Student: The target is a C2 domain-containing protein from Emiliania huxleyi: MRGRAAVLAFGLALVPAAAWREVCVIGAKNLPYTDQLPKDPAPDPWVKVEVDGEELCHSEYIPNKQNPLWKRVKQNGQYSEPACCQVSESQADGYFWFSVFDAENVKWYGDYLGSSGFRLADVEGTFDLELEIDGKVPLDSTGKPSLLTVSVAANPPPPLPPLPPPPPPPPPARRFICV

The starting design is a 65-residue minibinder: RRPRKEVKNLKIALRRALRRPPAVKSALRAAEKLLREFPDDKEGQELVAELERAVREAERAERRQ

This is the structural model for those sequences.
């Protein structure tokens, strides 16, 4: 029963700074559509990111795209680019849950594309998650799963202060040669 | 208003935390929030109870160190 949580980035989870991190939702691959007969349009996917059952942020939706690349998220009422969500110190030991939805009109069963998750302290770096429904990884007709690509940074380095402009060159010698 | 399939999938994922003692506290917080949203869900009630026991066991293990 271990196949879903095959993320193996433990060594980099031991960040010495404050225990907050950045979680990015990069994109997805091979998202499902409801039925191959008849053909359905590609989904309008967006991702909800939760920590311990509470929404942290959510991405924009990308219209009509089976392989979306998300550019921005909304967190605390504020959009940001790239699609990265800030994790507070109180959330650093949290369980993160990513759910992908189709943004079209809600159907009883048609707007959920799958989920996956991990304990944040156990991972770092960029990796793919196999999306699950009912604890299982649905496969398409070619035997391939849907994947969600996420990135977890330990602590982003603090922004460097802006460098001052270079000093102007020293003035030339003060002797004048008029005319 | 979470979709039923997401709720079902989340409960399965939270139950896996029972095999990972460092994950049980965060899983319990998520399960409690889910149960507040669906208070009549018997499977959710059982999950919270199991996670509560797992948290107590993990806390006892920490104190024995």
């Amino acid at each position: 029963m271990r196949g879903r949580a095959a993320v193996l980035a433990f060594g980099l989870a031991l960040v010495p700074a404050a225990a907050w991190r950045e979680v990015c939702v990069i994109g997805a691959k091979n998202l499902p559509y409801t039925d191959q007969l008849p053909k359905d349009p590609a989904p309008d996917p967006w991702v909800k990111v939760e920590v311990d059952g509470e929404e942290l942020c959510h991405s924009e939706y990308i219209p009509n795209k089976q392989n979306p690349l998300w550019k921005r998220v909304k967190q605390n009422g504020q959009y940001s680019e790239p699609a990265c969500c800030q994790v507070s110190e109180s959330q650093a030991d949290g369980y993160f849950w990513f759910s992908v939805f189709d943004a079209e009109n809600v159907k009883w069963y048609g707007d959920y594309l799958g989920s996956s998750g991990f304990r944040l302290a156990d991972v770092e770096g960029t990796f793919d998650l196999e999306l699950e429904i009912d604890g299982k990884v649905p496969l398409d007709s070619t035997g391939k799963p849907s994947l969600l690509t996420v990135s977890v940074a330990a602590n982003p380095p603090p922004p460097l202060p802006p460098l001052p402009p270079p000093p102007p060159p020293p003035p030339p010698a003060r002797r004048f040669i008029c005319v | 208003r979470r979709p039923r399939k997401e709720v079902k999938n989340l409960k399965i994922a939270l139950r896996r935390a029972l095999r990972r003692p460092p994950a049980v506290k965060s899983a319990l917080r998520a399960a409690e929030k889910l149960l507040r949203e669906f208070p009549d869900d018997k499977e959710g009630q059982e999950l919270v109870a199991e996670l509560e026991r797992a948290v107590r066991e993990a806390e006892r293990a920490e104190r024995r160190q």

How does it sit?

Tutor: Its first helix lies across the target's strand residues Y95, W97 and Y112 and reaches the loop from E132 to G135. Its second meets the target around D52 and G94. All structures and binding changes here are computational predictions, not measurements.

Student: Binder N9 packs on target W97 and I133 and hydrogen-bonds to Y112 and the backbone of E132, D134 and G135. Binder A23 grazes target R119. Is N9R/A23E worth pursuing?

Tutor: No, predicted binding is far worse, with no reliable pose. Arginine may be too long for asparagine's hydrogen-bond network, though A23E could contribute.

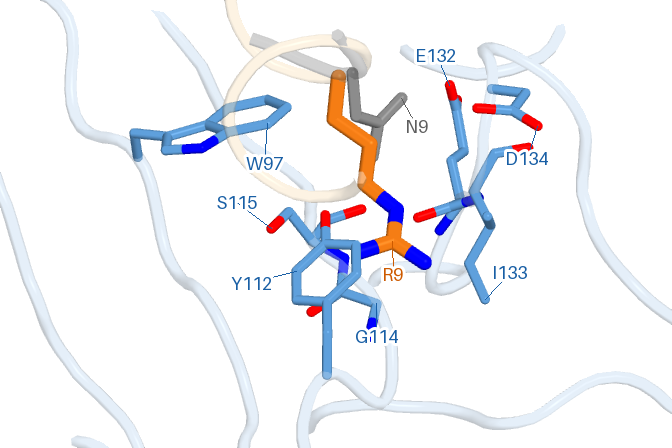
N9R on the parent's pose near target W97, Y112 and D134, with the old side chain gray, the new orange and target residues blue. Only one of the repeated predictions is pictured each time, with dashes for its possible hydrogen bonds; a bond that most other predictions lack is treated as absent in the text.

Student: Binder A13 rests on target W97, and S26 on target G94 and Y95. Is A13G/S26H worse than the parent sequence?

Tutor: Yes, far worse in the model. H26 hydrogen-bonds to target D52 and the D93 backbone, but G13 only brushes Y95 and W97. Glycine may cost both packing and helix stability.

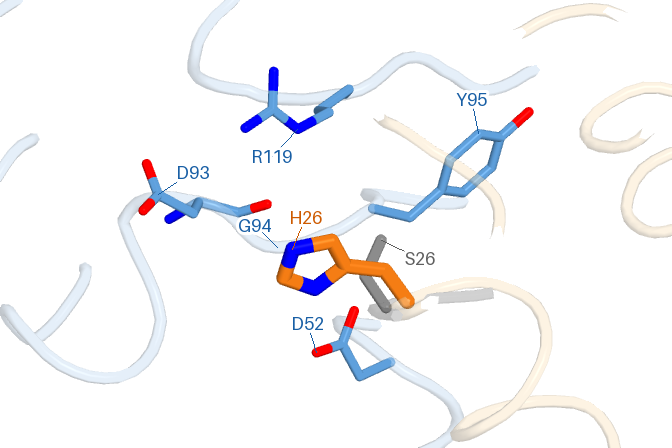
S26H near target D52, D93 and G94.

Student: Binder N9 has its hydrogen-bond network, and R29 forms a salt bridge with target D52. What does N9H/R29Q do to the complex?

Tutor: It is predicted to weaken it greatly, leaving the placement uncertain. Glutamine lacks the bridge's charge, and histidine's ring may fit the loop poorly.

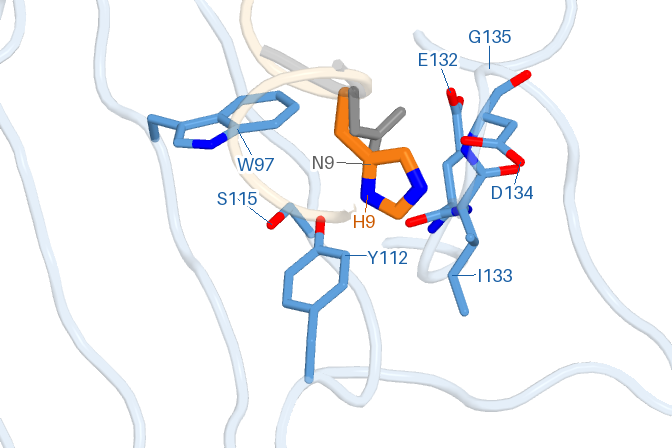
N9H on the parent's pose near target Y112, E132 and D134.

Student: Binder P3 packs on target F101, and L10 on target W97. Is P3R/L10Y promising?

Tutor: No, computed binding falls sharply, and no dependable pose emerges. Losing proline's rigid contact might matter, but this pair cannot judge either edit alone.

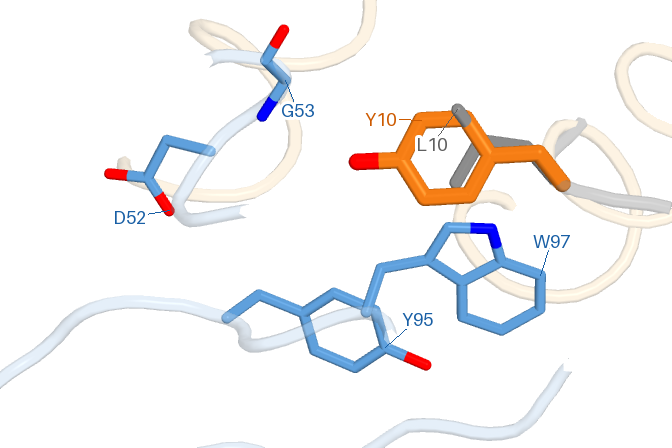
L10Y on the parent's pose near target G53, Y95 and W97.

Student: Binder E6 pairs with target K48, hydrogen-bonds to S99 and packs on Y112. Binder K8 pairs with target D134. Does E6M/K8G fall below the parent sequence?

Tutor: Yes, far below, and the prediction finds no convincing arrangement. Removing two salt bridges and putting glycine in a helix are plausible causes.

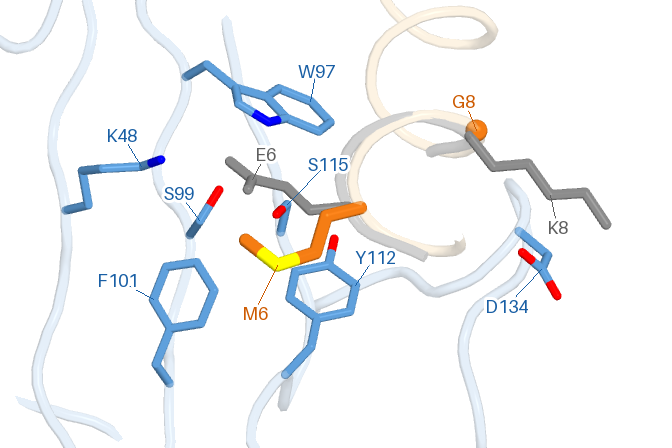
E6M/K8G on the parent's pose near target K48, S99 and D134.

Student: Binder K5 lies against target Y112, and R20 bridges to target D122. How does K5I/R20H affect the complex?

Tutor: The model weakens it severely and cannot place the binder confidently. Branched isoleucine may pack less well than flexible lysine, and histidine is usually uncharged.

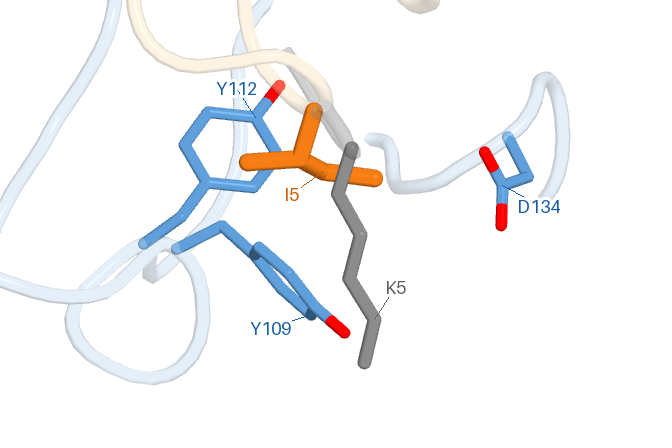
K5I near target Y109, Y112 and D134.

Student: Binder L10 and A13 both touch target W97. Is L10K/A13Y worth taking further?

Tutor: No, expected binding is much poorer, without a trustworthy pose. A charge beside the tryptophan, or a bulky ring replacing a methyl, could disrupt packing.

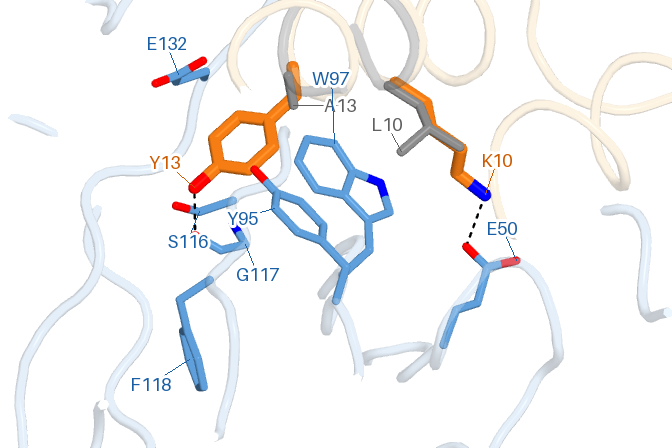
L10K/A13Y near target E50, Y95 and W97.

Student: Binder L14 packs on target Y95, while R19 has no steady partner. Is L14Y/R19L worse than the parent sequence?

Tutor: Yes, predicted to be far worse, with an unresolved pose. Crowding at position 14 is my guess, since it is the one in steady contact.

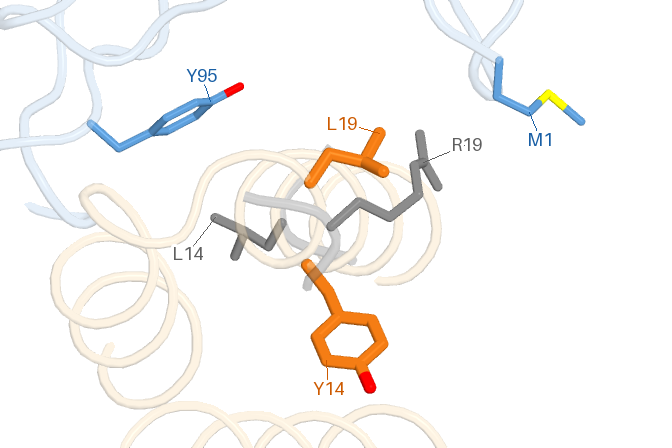
L14Y/R19L on the parent's pose near target M1 and Y95.

Student: Binder R2 bridges to target E50, close to the like-charged K48, and R19 lacks a steady contact. What does R2P/R19Q do?

Tutor: It greatly weakens the modelled complex, leaving no reliable pose. Proline cannot form that bridge and restricts the backbone, which may explain it.

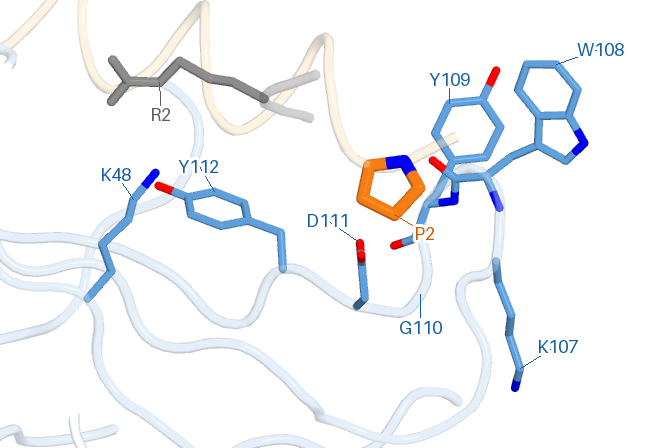
R2P on the parent's pose near target K48, Y109 and Y112.

Student: Binder R29 pairs with target D52, and K33 packs on target G53 and E54. Is R29E/K33A worth pursuing?

Tutor: No, predicted binding drops steeply and the placement is uncertain. Glutamate facing target D52 would plausibly turn attraction into repulsion.

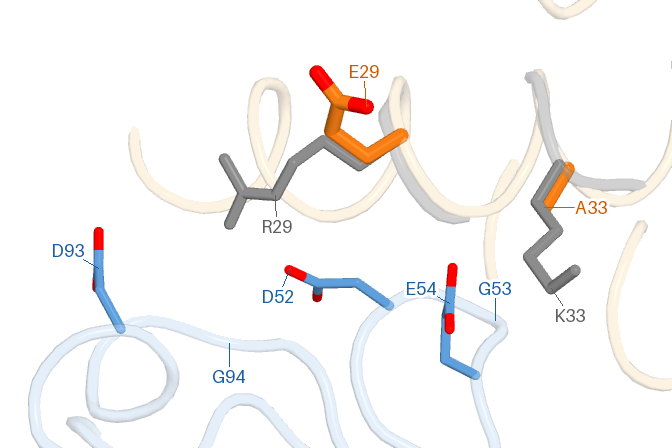
R29E/K33A on the parent's pose near target D52, G53 and E54.

Student: Binder E6 contacts target K48, S99 and Y112, and R29 contacts target D52. Is E6D/R29K poorer than the parent sequence?

Tutor: Yes, much poorer in the model, with no dependable pose. Both charges are preserved, so reach and hydrogen-bond geometry probably matter at one or both sites.

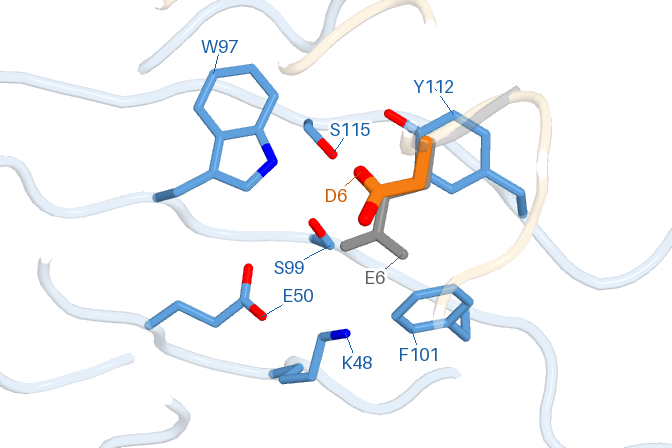
E6D on the parent's pose near target K48, S99 and Y112.

Student: Binder L10 packs on target W97, and A23 just skims target R119. What does L10F/A23Y do to the complex?

Tutor: It is predicted to strengthen it, and this candidate becomes the parent sequence. F10 touches target G53, Y95 and W97. Y23 packs on target Y95 and R119 and hydrogen-bonds to D122 and the R119 backbone. Binder E6 gains a hydrogen bond to target W97, while R20 loses its salt bridge. The rings probably fill spare space, though their shares are unknown.

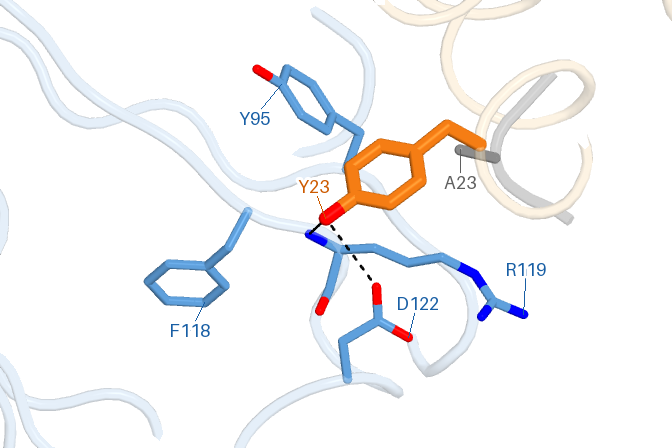
A23Y near target Y95, R119 and D122.

Student: Binder L14 touches target Y95, and A30 touches target D52. Is L14Y/A30H a useful direction?

Tutor: No, computed binding is far worse, with no convincing pose. Both candidates carrying L14Y fare badly, suggesting limited room, though histidine could also crowd position 30.

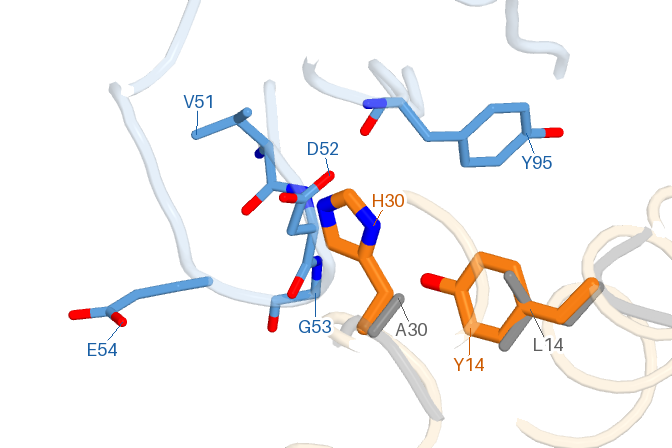
L14Y/A30H on the parent's pose near target D52 and Y95.

Student: Binder F10 packs on target G53, Y95 and W97, and K33 on target G53 and E54. Is F10Y/K33A worse than the parent sequence?

Tutor: No, it is predicted to bind better and becomes the new parent sequence. Y10 keeps the packing and adds a hydrogen bond to the target's G53 backbone, a plausible source of the gain. A33 still touches G53, binder R36 now bridges to target E54, and binder R2 packs on target Y109. Both new residues appeared in poor candidates earlier, which points to P3R and R29E as the trouble there, although the background differs.

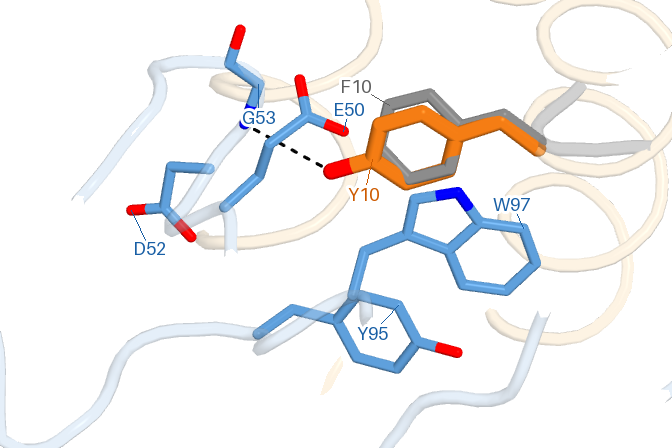
F10Y near target G53, Y95 and W97.

Student: Binder N9 bonds to target Y112 and the E132 to G135 loop. Binder Y23 packs on target Y95 and R119 and bonds to D122. What does N9T/Y23F do?

Tutor: Nothing notable to predicted binding, so the parent sequence stays. T9 packs on target W97 and E132 and keeps a hydrogen bond to the D134 backbone. F23 packs on target R119 and D122, and binder K8 loses its salt bridge. The contacts don't explain why these losses cost so little, but position 9 may accept small polar residues more readily than large ones.

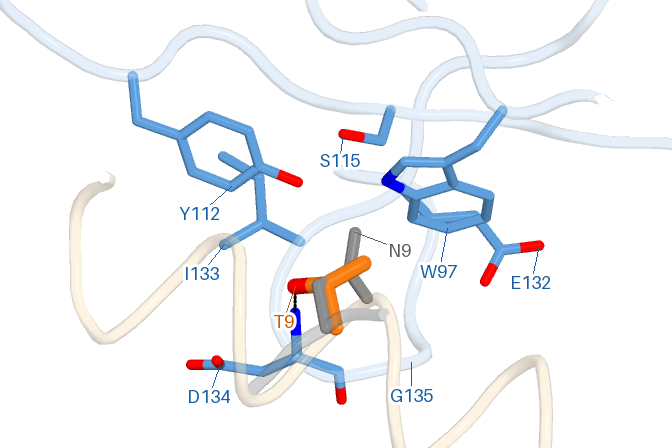
N9T near target W97, E132 and D134.

Student: Binder R2 contacts target E50 and Y109, and Y10 contacts target G53, Y95 and W97. Is R2Q/Y10M worth pursuing?

Tutor: No, modelled binding is far worse, and the pose is unreliable. Losing the charge, the ring with its hydroxyl, or both could be responsible.

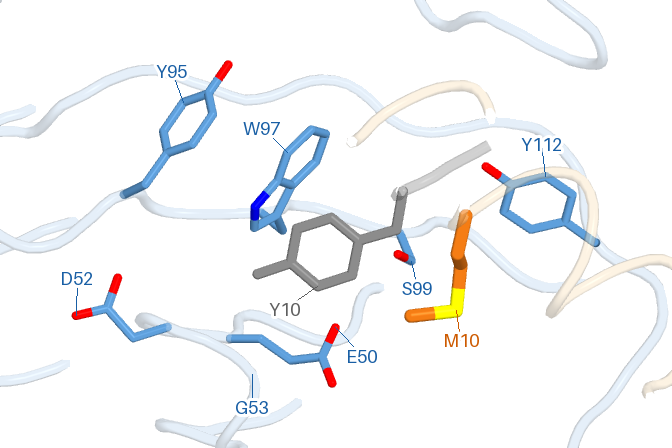
Y10M near target G53, Y95 and W97.

Student: Binder R2 bridges to target E50, and Y10 hydrogen-bonds to target G53. Is R2P/Y10F worse than the parent sequence?

Tutor: Yes, far worse by prediction, with no trustworthy placement. F10 served in an earlier parent sequence, while every candidate replacing R2 fares badly, so R2P is the likelier cause.

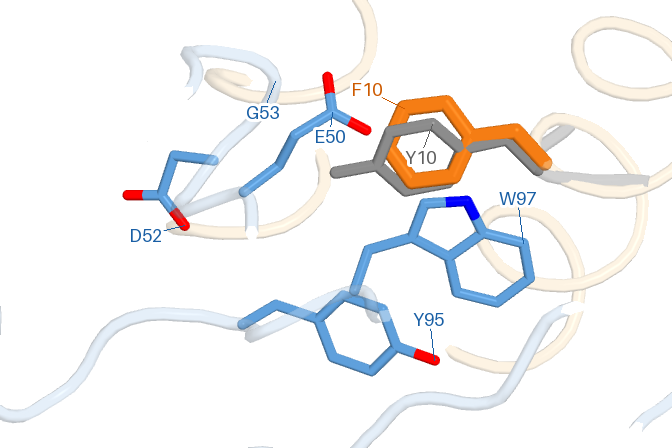
Y10F on the parent's pose near target G53, Y95 and W97.

Student: Which design comes out best?

Tutor: The one carrying L10Y/A23Y/K33A, with a confidently modelled interface and better predicted binding than the start: RRPRKEVKNYKIALRRALRRPPYVKSALRAAEALLREFPDDKEGQELVAELERAVREAERAERRQ

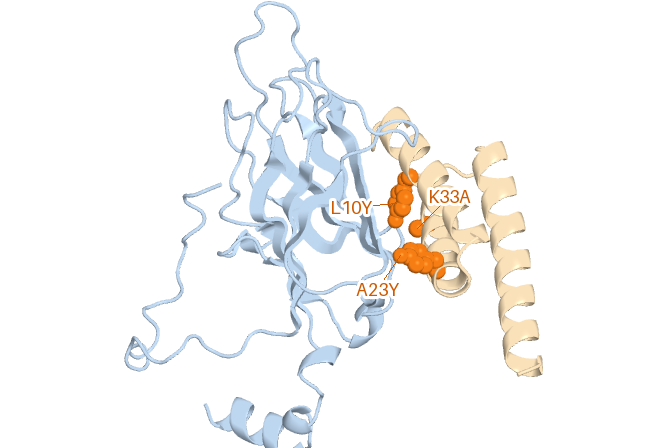
The final complex, target pale blue and binder pale orange, with side chains that differ from the start as orange spheres.

Student: What does this target want from a binder?

Tutor: The predictions favor aromatic rings around target Y95 and W97: tyrosine or phenylalanine at binder position 10, with tyrosine able to bond to target G53, and either ring at 23, against target R119. They favor keeping alanine at 13 and leucine at 14, and a small polar residue, asparagine or threonine, at 9. Alanine is acceptable at 33.

Around that core, they favor binder R2 facing target E50, E6 bonding to target W97 and S99, and R29 facing target D52. They argue against replacing those three, adding glycine to the first helix, or adding bulk at 9, 13 or 14. Because every edit comes paired with another, each preference for a single position remains an inference.